User: The target is glucose 1-dehydrogenase from Pseudomonadota.

Target sequence: MADLFDLSGRHVLVTGASSGLGRHFAGTLARAGARLSLCARRADALAETVARIAEAGGQAHAVVMDVTDAASIERALDAAETRFGPVQVLVNNAGVTATKPALDLTEADWDGVLDTNLKGVWLVAQAAGQRMVRHGTGGSIVNIASILGLRVTGGLAPYAASKAGVVQLTKSLALEWARHRIRVNALAPGYIKTELNDAFFESEAGKALIKRVPQRRLGEAAELDGPLLLLASDAGAYMTGSVVAVDGGHLVSGL

Starting nanobody, numbered sequentially: QVQLQESGGGLEQAGDSLRLSCAASGLTFSREYMGWFRQAPGKEREFVAYINSNGDITYYTNSVKGRFTISRDNAKNTVYLQMNSLKPEDTAVYYCARIPVPGRIVPRGQLEYWGQGTQVTVSS

Predicted structure:
Amino acid sequence: MADLFDLSGRHVLVTGASSGLGRHFAGTLARAGARLSLCARRADALAETVARIAEAGGQAHAVVMDVTDAASIERALDAAETRFGPVQVLVNNAGVTATKPALDLTEADWDGVLDTNLKGVWLVAQAAGQRMVRHGTGGSIVNIASILGLRVTGGLAPYAASKAGVVQLTKSLALEWARHRIRVNALAPGYIKTELNDAFFESEAGKALIKRVPQRRLGEAAELDGPLLLLASDAGAYMTGSVVAVDGGHLVSGL
Amino acid sequence: QVQLQESGGGLEQAGDSLRLSCAASGLTFSREYMGWFRQAPGKEREFVAYINSNGDITYYTNSVKGRFTISRDNAKNTVYLQMNSLKPEDTAVYYCARIPVPGRIVPRGQLEYWGQGTQVTVSS
Repeated sequence: MADLFDLSGRHVLVTGASSGLGRHFAGTLARAGARLSLCARRADALAETVARIAEAGGQAHAVVMDVTDAASIERALDAAETRFGPVQVLVNNAGVTATKPALDLTEADWDGVLDTNLKGVWLVAQAAGQRMVRHGTGGSIVNIASILGLRVTGGLAPYAASKAGVVQLTKSLALEWARHRIRVNALAPGYIKTELNDAFFESEAGKALIKRVPQRRLGEAAELDGPLLLLASDAGAYMTGSVVAVDGGHLVSGL
Repeated sequence: QVQLQESGGGLEQAGDSLRLSCAASGLTFSREYMGWFRQAPGKEREFVAYINSNGDITYYTNSVKGRFTISRDNAKNTVYLQMNSLKPEDTAVYYCARIPVPGRIVPRGQLEYWGQGTQVTVSS
């Protein structure tokens, strides 16, 4: 029986891997057999995740990377290649938010979000793509977008703009890089339960938000596993330029 | 079933040369990217080199560039690693492996592409 989702022997690089969904994705990818280069601005923030993967019999190492700094990205890719050879899958997960009414946003608030969430995604994708071309291996790039790249809510204008930019960037790169056997797709989560957002979703505002999700609940991080593995592995071999929503129906909920 | 058999390891002195071989069966060798990895005592397995299916693209980790040469003979289903100017730091078990290429779907039991390895020991 073919295991379409198996990543055994694949080198996967994950940005923003020190917490939240990035940490969860690292575990998922390791269980699928991937060798992992886990990237964050500080290597010590990755120590627990690397240790957990090693205890489970997987292979990972911590790599320092600032997605807003092209020289840092090149050094990180060099370290990754030294450990596991060519990077074959990139999970572009690094991101930040700034929750503030649009009329109160400063230029610095805007730049901080856009530089990480959009420019950083492009810089890492470009550097990884250039190496995939030089190595002749092809590859898969999975950009972590958001349903807020496809619809909006108040107080998150730079975040929503950045994630909409990631959606279009995904399609652009998919078009240009298909000839190099590089697939580029986006995963667009809805509201996913994490330890970082528990208090909000227990509030009245959070409960009201959940009522607007057609499935009437938050997603669990594990419910992103199938879609992530679909896009990262040969199970997605004919998918490029796709935006896969995992949101309990939130995108198509009533007006 | 895929089988990879490394050979050619041994005890060498620093500055010497050694050639490793990896014979492959149970796969369409001429379509596979092949690589060498090594594992030093007490360390994790690390990448050494790879070669594409027709041999015109190679890549080496920095610590072996200019000293090691990967090659292949598709008629003999064999990949080689020529190791020149050996250093004590090259002491490790050397493994050959298939480098996964996108668009190849294989049964799970055939994704295990490590041989048993061959020991290279380089003395002072």

Reply: Every structure and effect here is computed, with no experimental confirmation.

User: I57R/L111S would impair recognition of the target. True?

Reply: True, predicted recognition is badly impaired. Binder I57, in CDR2, grazes target R134 and H135, while L111, in CDR3, rests against target D6. Serine may be too small to replace leucine, but the variant has no reliable pose, so the cause is unclear.

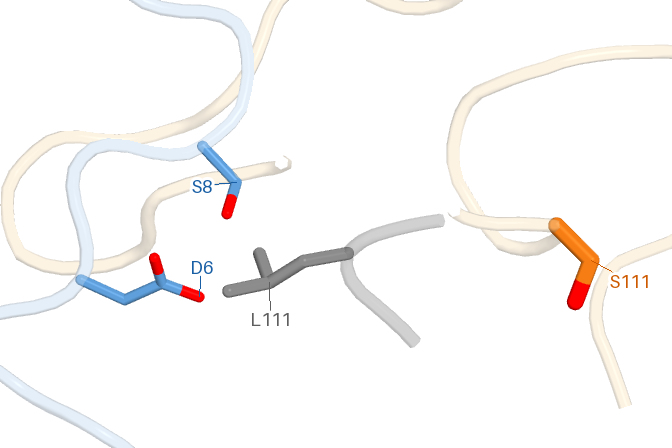
L111S overlaid on the earlier pose near target D6 and S8, with the old side chain gray, the new orange and target residues blue. These views use one predicted model apiece and draw its polar contacts as dashes; the discussion ignores those that don't recur across predictions.

User: Does the P100A/R104L variant lose affinity?

Reply: Yes, predicted affinity falls sharply, and no dependable pose emerges. In CDR3, P100 sits against target G9 and R10 and hydrogen-bonds through its backbone to Q88; R104 only brushes target R10 and D234. Losing proline's rigid ring could loosen the loop.

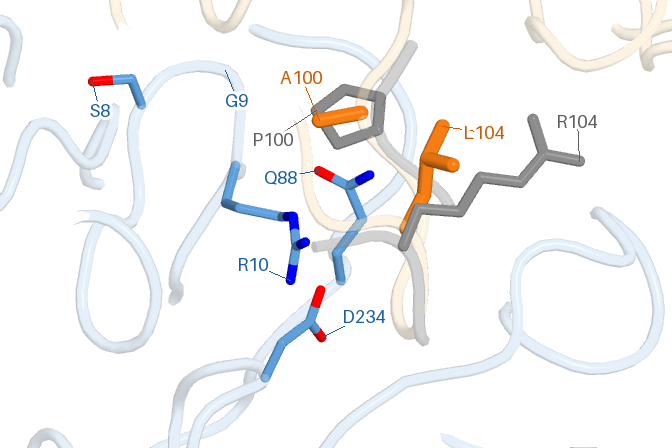
P100A/R104L with target G9, R10, Q88 and D234.

User: I57T/R108Y: good idea or bad idea for binding?

Reply: Bad idea; modelled binding drops steeply. Threonine shortens a marginal contact, and tyrosine removes the charge behind CDR3 R108's salt bridge to target D3. That may matter, though the new placement is too uncertain to tell.

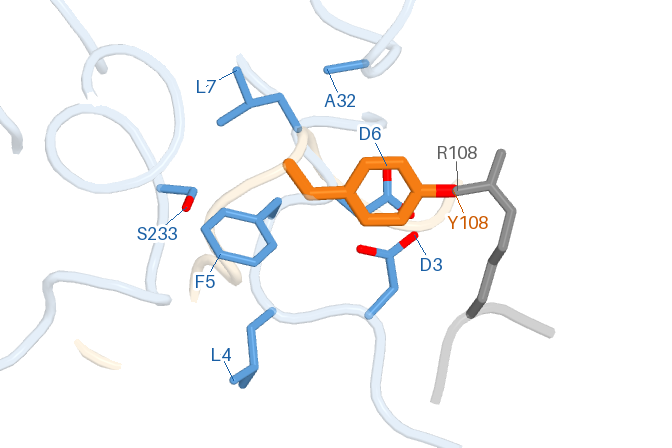
R108Y overlaid on the earlier pose near target D3 and D6.

User: Does Y50E/L111F retain, exceed or fall short of the running best's binding?

Reply: It is predicted to fall far short, without a convincing pose. CDR2's Y50 lies against target P86 and H135, hydrogen-bonding to the latter's side chain and backbone. Glutamate lacks that aromatic surface, and phenylalanine may crowd target D6.

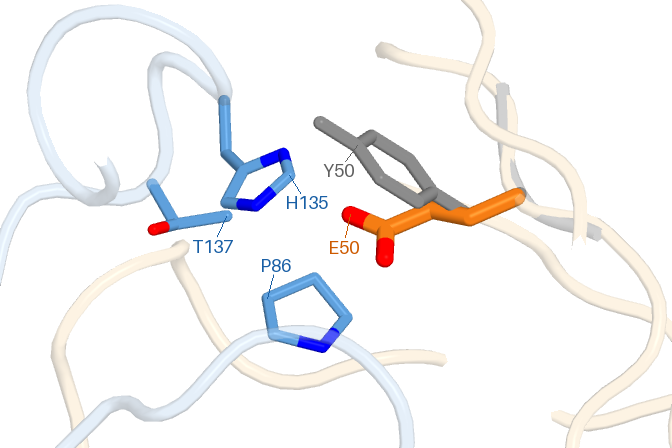
Y50E overlaid on the earlier pose near target P86 and H135.

User: Is I105P/E112D worth synthesizing for tighter binding?

Reply: Probably not; predicted binding looks unchanged. CDR3 position 105 trades a hydrophobic contact with target L4 for a light touch on R10 and D234, suggesting the L4 contact is dispensable. Neither acid at binder position 112 engages steadily here.

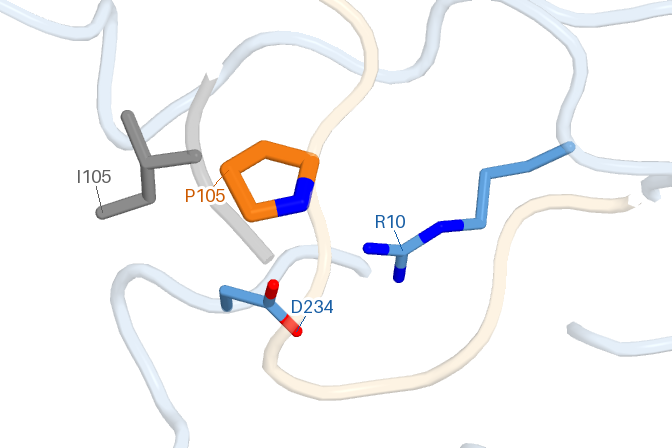
I105P near target R10 and D234, with the old binder overlaid on the new pose.

User: Rank Y50V/R108L against the running best: which binds more strongly?

Reply: The running best, still the starting nanobody, by a wide predicted margin. The variant has no trustworthy pose. Valine and leucine cannot supply the side-chain hydrogen bonds to target H135 or the salt bridge to D3, which plausibly explains the loss.

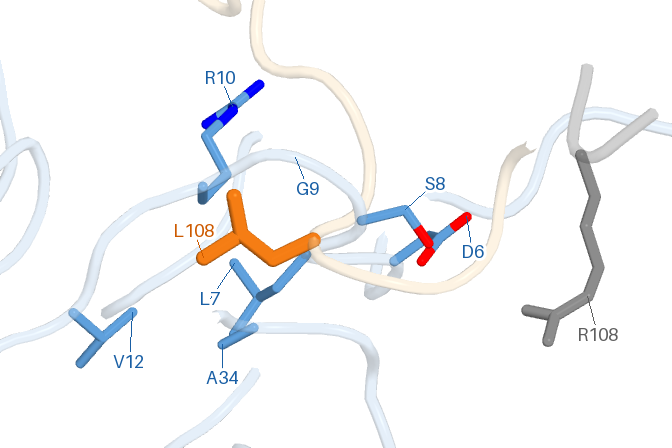
R108L overlaid on the earlier pose near target D6 and R10.

User: I57L/P107L would impair recognition. True?

Reply: True, severely so in the prediction, which settles on no clear pose. I57 only skims target R134 and H135, and CDR3's P107 skims target A2, so these contacts don't explain the result.

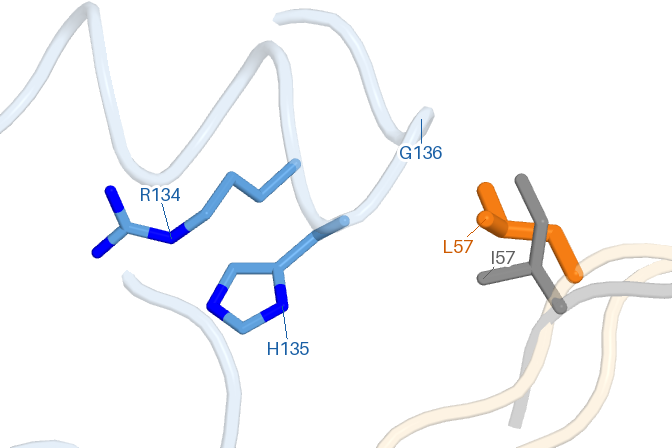
I57L with target R134, H135 and G136.

User: Does P102M/P107A lose affinity?

Reply: No, it gains predicted affinity and becomes the running best. CDR3's P102 lay against target T137 and G138. M102 reaches across R10, Q88, G138 and G139, and its backbone hydrogen-bonds to that of T137. Methionine's flexible length probably helps, as may a backbone NH, which proline lacks. A107 has no steady contact, but could contribute through loop shape.

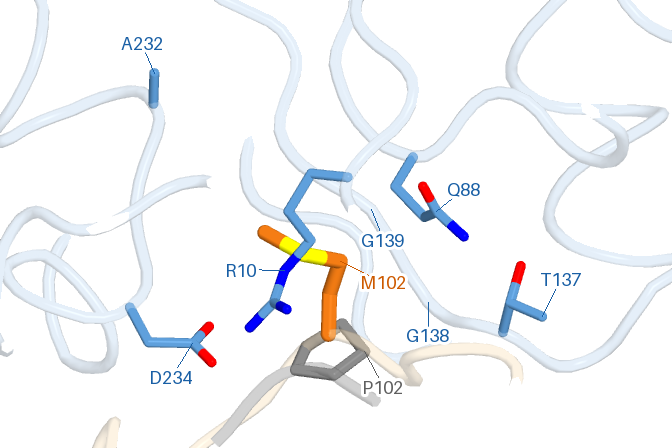
P102M with target R10, Q88, T137, G138 and G139.

User: Y59R/P100K: good or bad for binding?

Reply: Bad; predicted binding collapses, leaving no credible pose. CDR2's Y59 hydrogen-bonds to target E81 and leans on E81 and H135. Arginine gives up that ring, while lysine replaces the rigid proline with a positive charge that target R10 might repel.

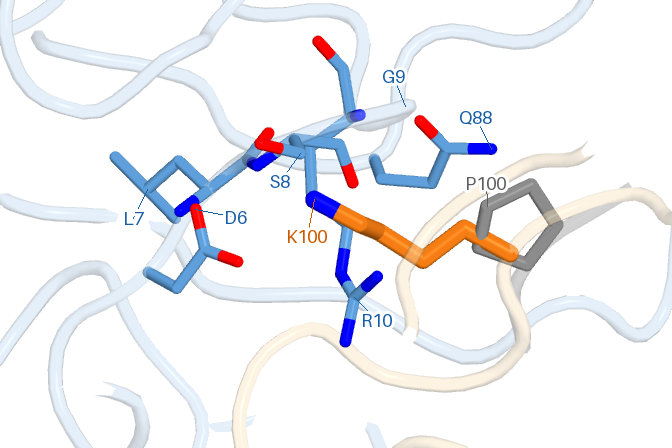
P100K overlaid on the earlier pose near target G9, R10 and Q88.

User: Does I57R/G109S match, exceed or trail the running best?

Reply: It exceeds it in predicted binding and takes its place. Where I57 grazed target R134, R57 lies along R134 and H135 and hydrogen-bonds to R134's backbone, a job suited to a long donor. In CDR3, S109 loses glycine's faint contact with target D3. The earlier I57R failure may therefore reflect L111S or the different CDR3.

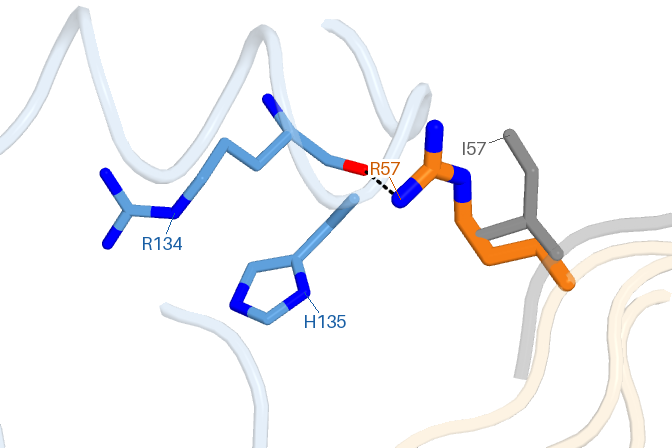
I57R with target R134 and H135.

User: Is Y33W/R57K worth making for tighter binding?

Reply: No, it is expected to bind worse. CDR1's Y33 hydrogen-bonds to the backbone of target H135 and G136; tryptophan touches G136 and T137 but loses those bonds. K57 bonds to the backbone of target R134 and H135, yet no longer nestles against R134. Either loss could be responsible.

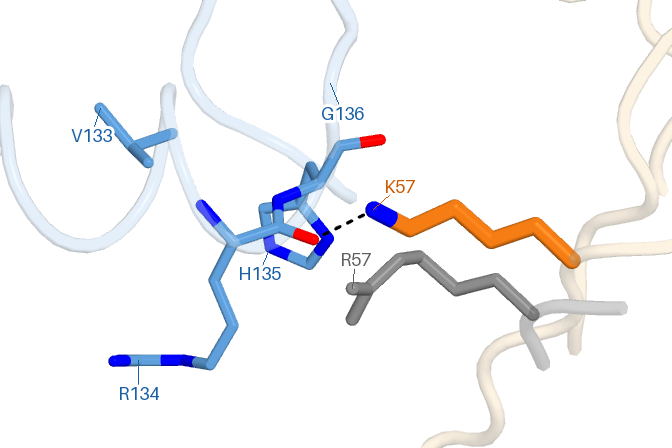
R57K with target R134, H135 and G136.

User: Which binds more strongly, M102G/E112L or the running best?

Reply: The running best is predicted to be far stronger. G102 keeps the backbone bond to target T137 but loses methionine's side-chain contacts. Binder E112 by now touches target S8 and G9, hydrogen-bonds to G9's backbone and forms a salt bridge with R35; leucine does none of this. The T137 bond alone seems insufficient.

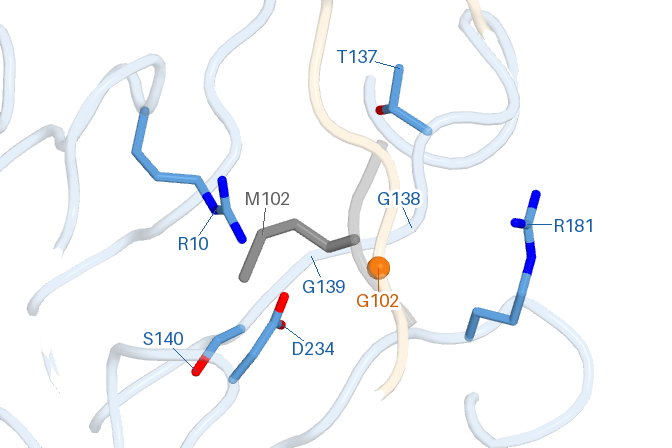
M102G with target R10, T137, G138 and G139.

User: G103S/A107S would impair recognition. True?

Reply: True, predicted recognition suffers greatly. Neither original CDR3 residue has a steady contact, and S103 and S107 merely brush target R181 and D234, respectively. Elsewhere, binder W114 leaves target R35. Perhaps the loop needs glycine's backbone freedom at 103.

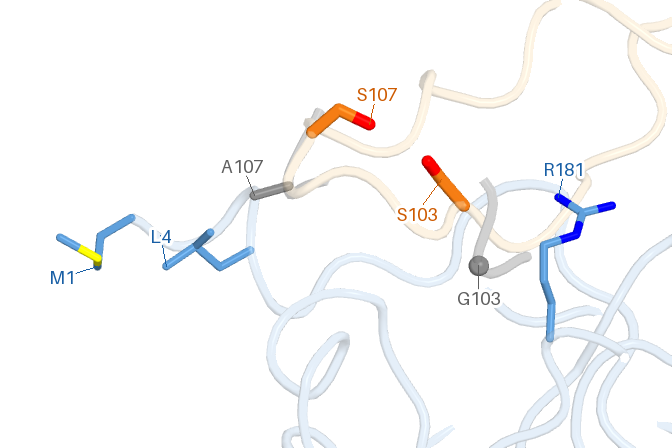
G103S/A107S with target M1, L4 and R181.

User: Does I99L/S109N lose affinity?

Reply: Yes, a great deal of predicted affinity. CDR3 position 99 still meets target P86, and 109 stays unengaged. Binder R57 loosens against target R134, but the contacts hardly explain so large a drop.

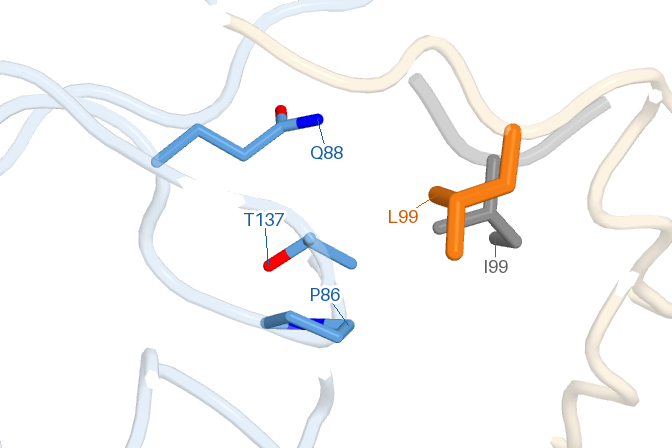
I99L with target P86, Q88 and T137.

User: Y50W/G103E: good idea or bad?

Reply: Bad idea; computed binding plunges and the placement becomes unreliable. Tryptophan may fit tyrosine's spot against target P86 and H135 poorly, and glutamate may constrain the loop at 103.

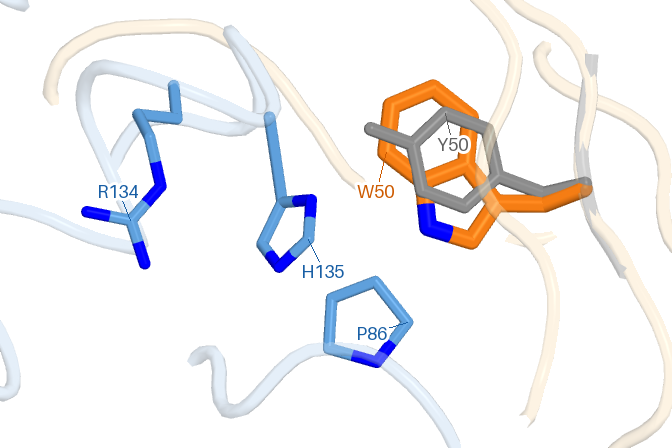
Y50W overlaid on the earlier pose near target P86 and H135.

User: Where does G103N/L111E stand relative to the running best?

Reply: Far below it in predicted binding. Unlike glycine here, N103 hydrogen-bonds to target G139, R181, R183 and D234. However, E111 loses leucine's light contact with target D3 and D6, possibly through charge repulsion, and framework F47 leaves target P86. Extra hydrogen bonds need not improve the whole fit.

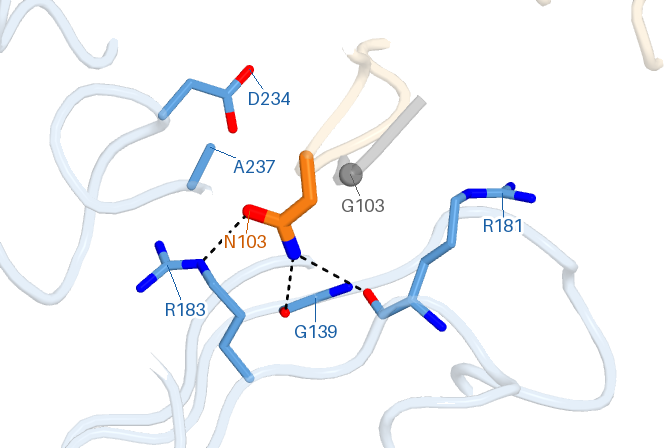
G103N with target G139, R181, R183 and D234.

User: Is A107P/L111H worth synthesizing for tighter binding?

Reply: Yes, likely; predicted binding improves, making it the running best. Leucine only skimmed target D3 and D6, whereas H111 hydrogen-bonds to D6 and sits against D6 and S8. A ring that donates hydrogen bonds plausibly suits this acidic patch. The restored P107 just touches target D3 and may stiffen the loop, so the credit can't be divided.

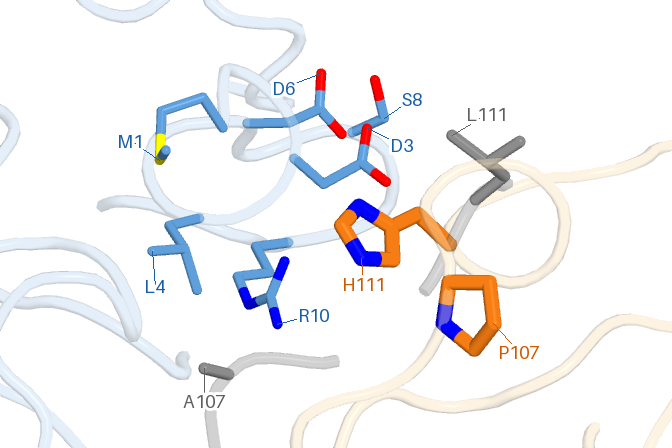
A107P/L111H with target D3, D6 and S8.

User: Which design is best overall, and what does this target want?

Reply: The best carries I57R/P102M/G109S/L111H, with a confidently modelled interface and far better predicted binding than the start.

Final sequence: QVQLQESGGGLEQAGDSLRLSCAASGLTFSREYMGWFRQAPGKEREFVAYINSNGDRTYYTNSVKGRFTISRDNAKNTVYLQMNSLKPEDTAVYYCARIPVMGRIVPRSQHEYWGQGTQVTVSS

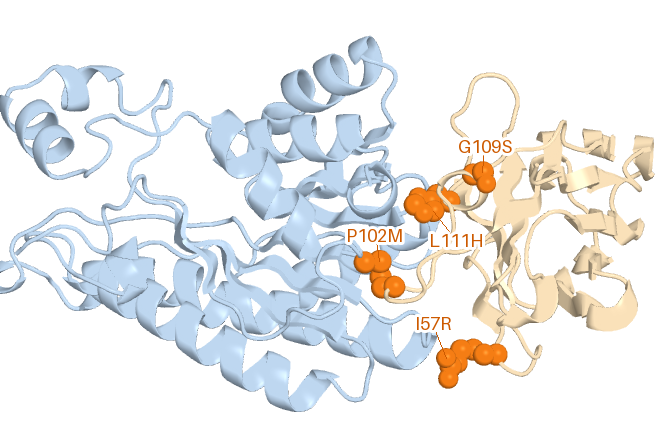
The final complex, with the target pale blue, the binder pale orange and side chains differing from the start as orange spheres.

The predictions favor hydrogen-bonding side chains around target R134 to G136: binder Y33, Y50 and R57, plus Y59, which also engages target E81. In the framework, F47 covers target F84 to P86, and E44 pairs with target R83.

In CDR3, they favor I99 against target P86, rigid P100 against G9 and R10, a long nonpolar M102 spanning R10, Q88 and G139, and glycine at 103. Binder R108 and H111 complement the target's acidic D3 and D6, while binder E112 pairs with target R35.

Edits always came in pairs, so single-position preferences remain inferences. With that caveat, the predictions favor avoiding replacements for the contacting tyrosines, P100 or G103, along with charge removal at 108 or 112 and an acid at 111.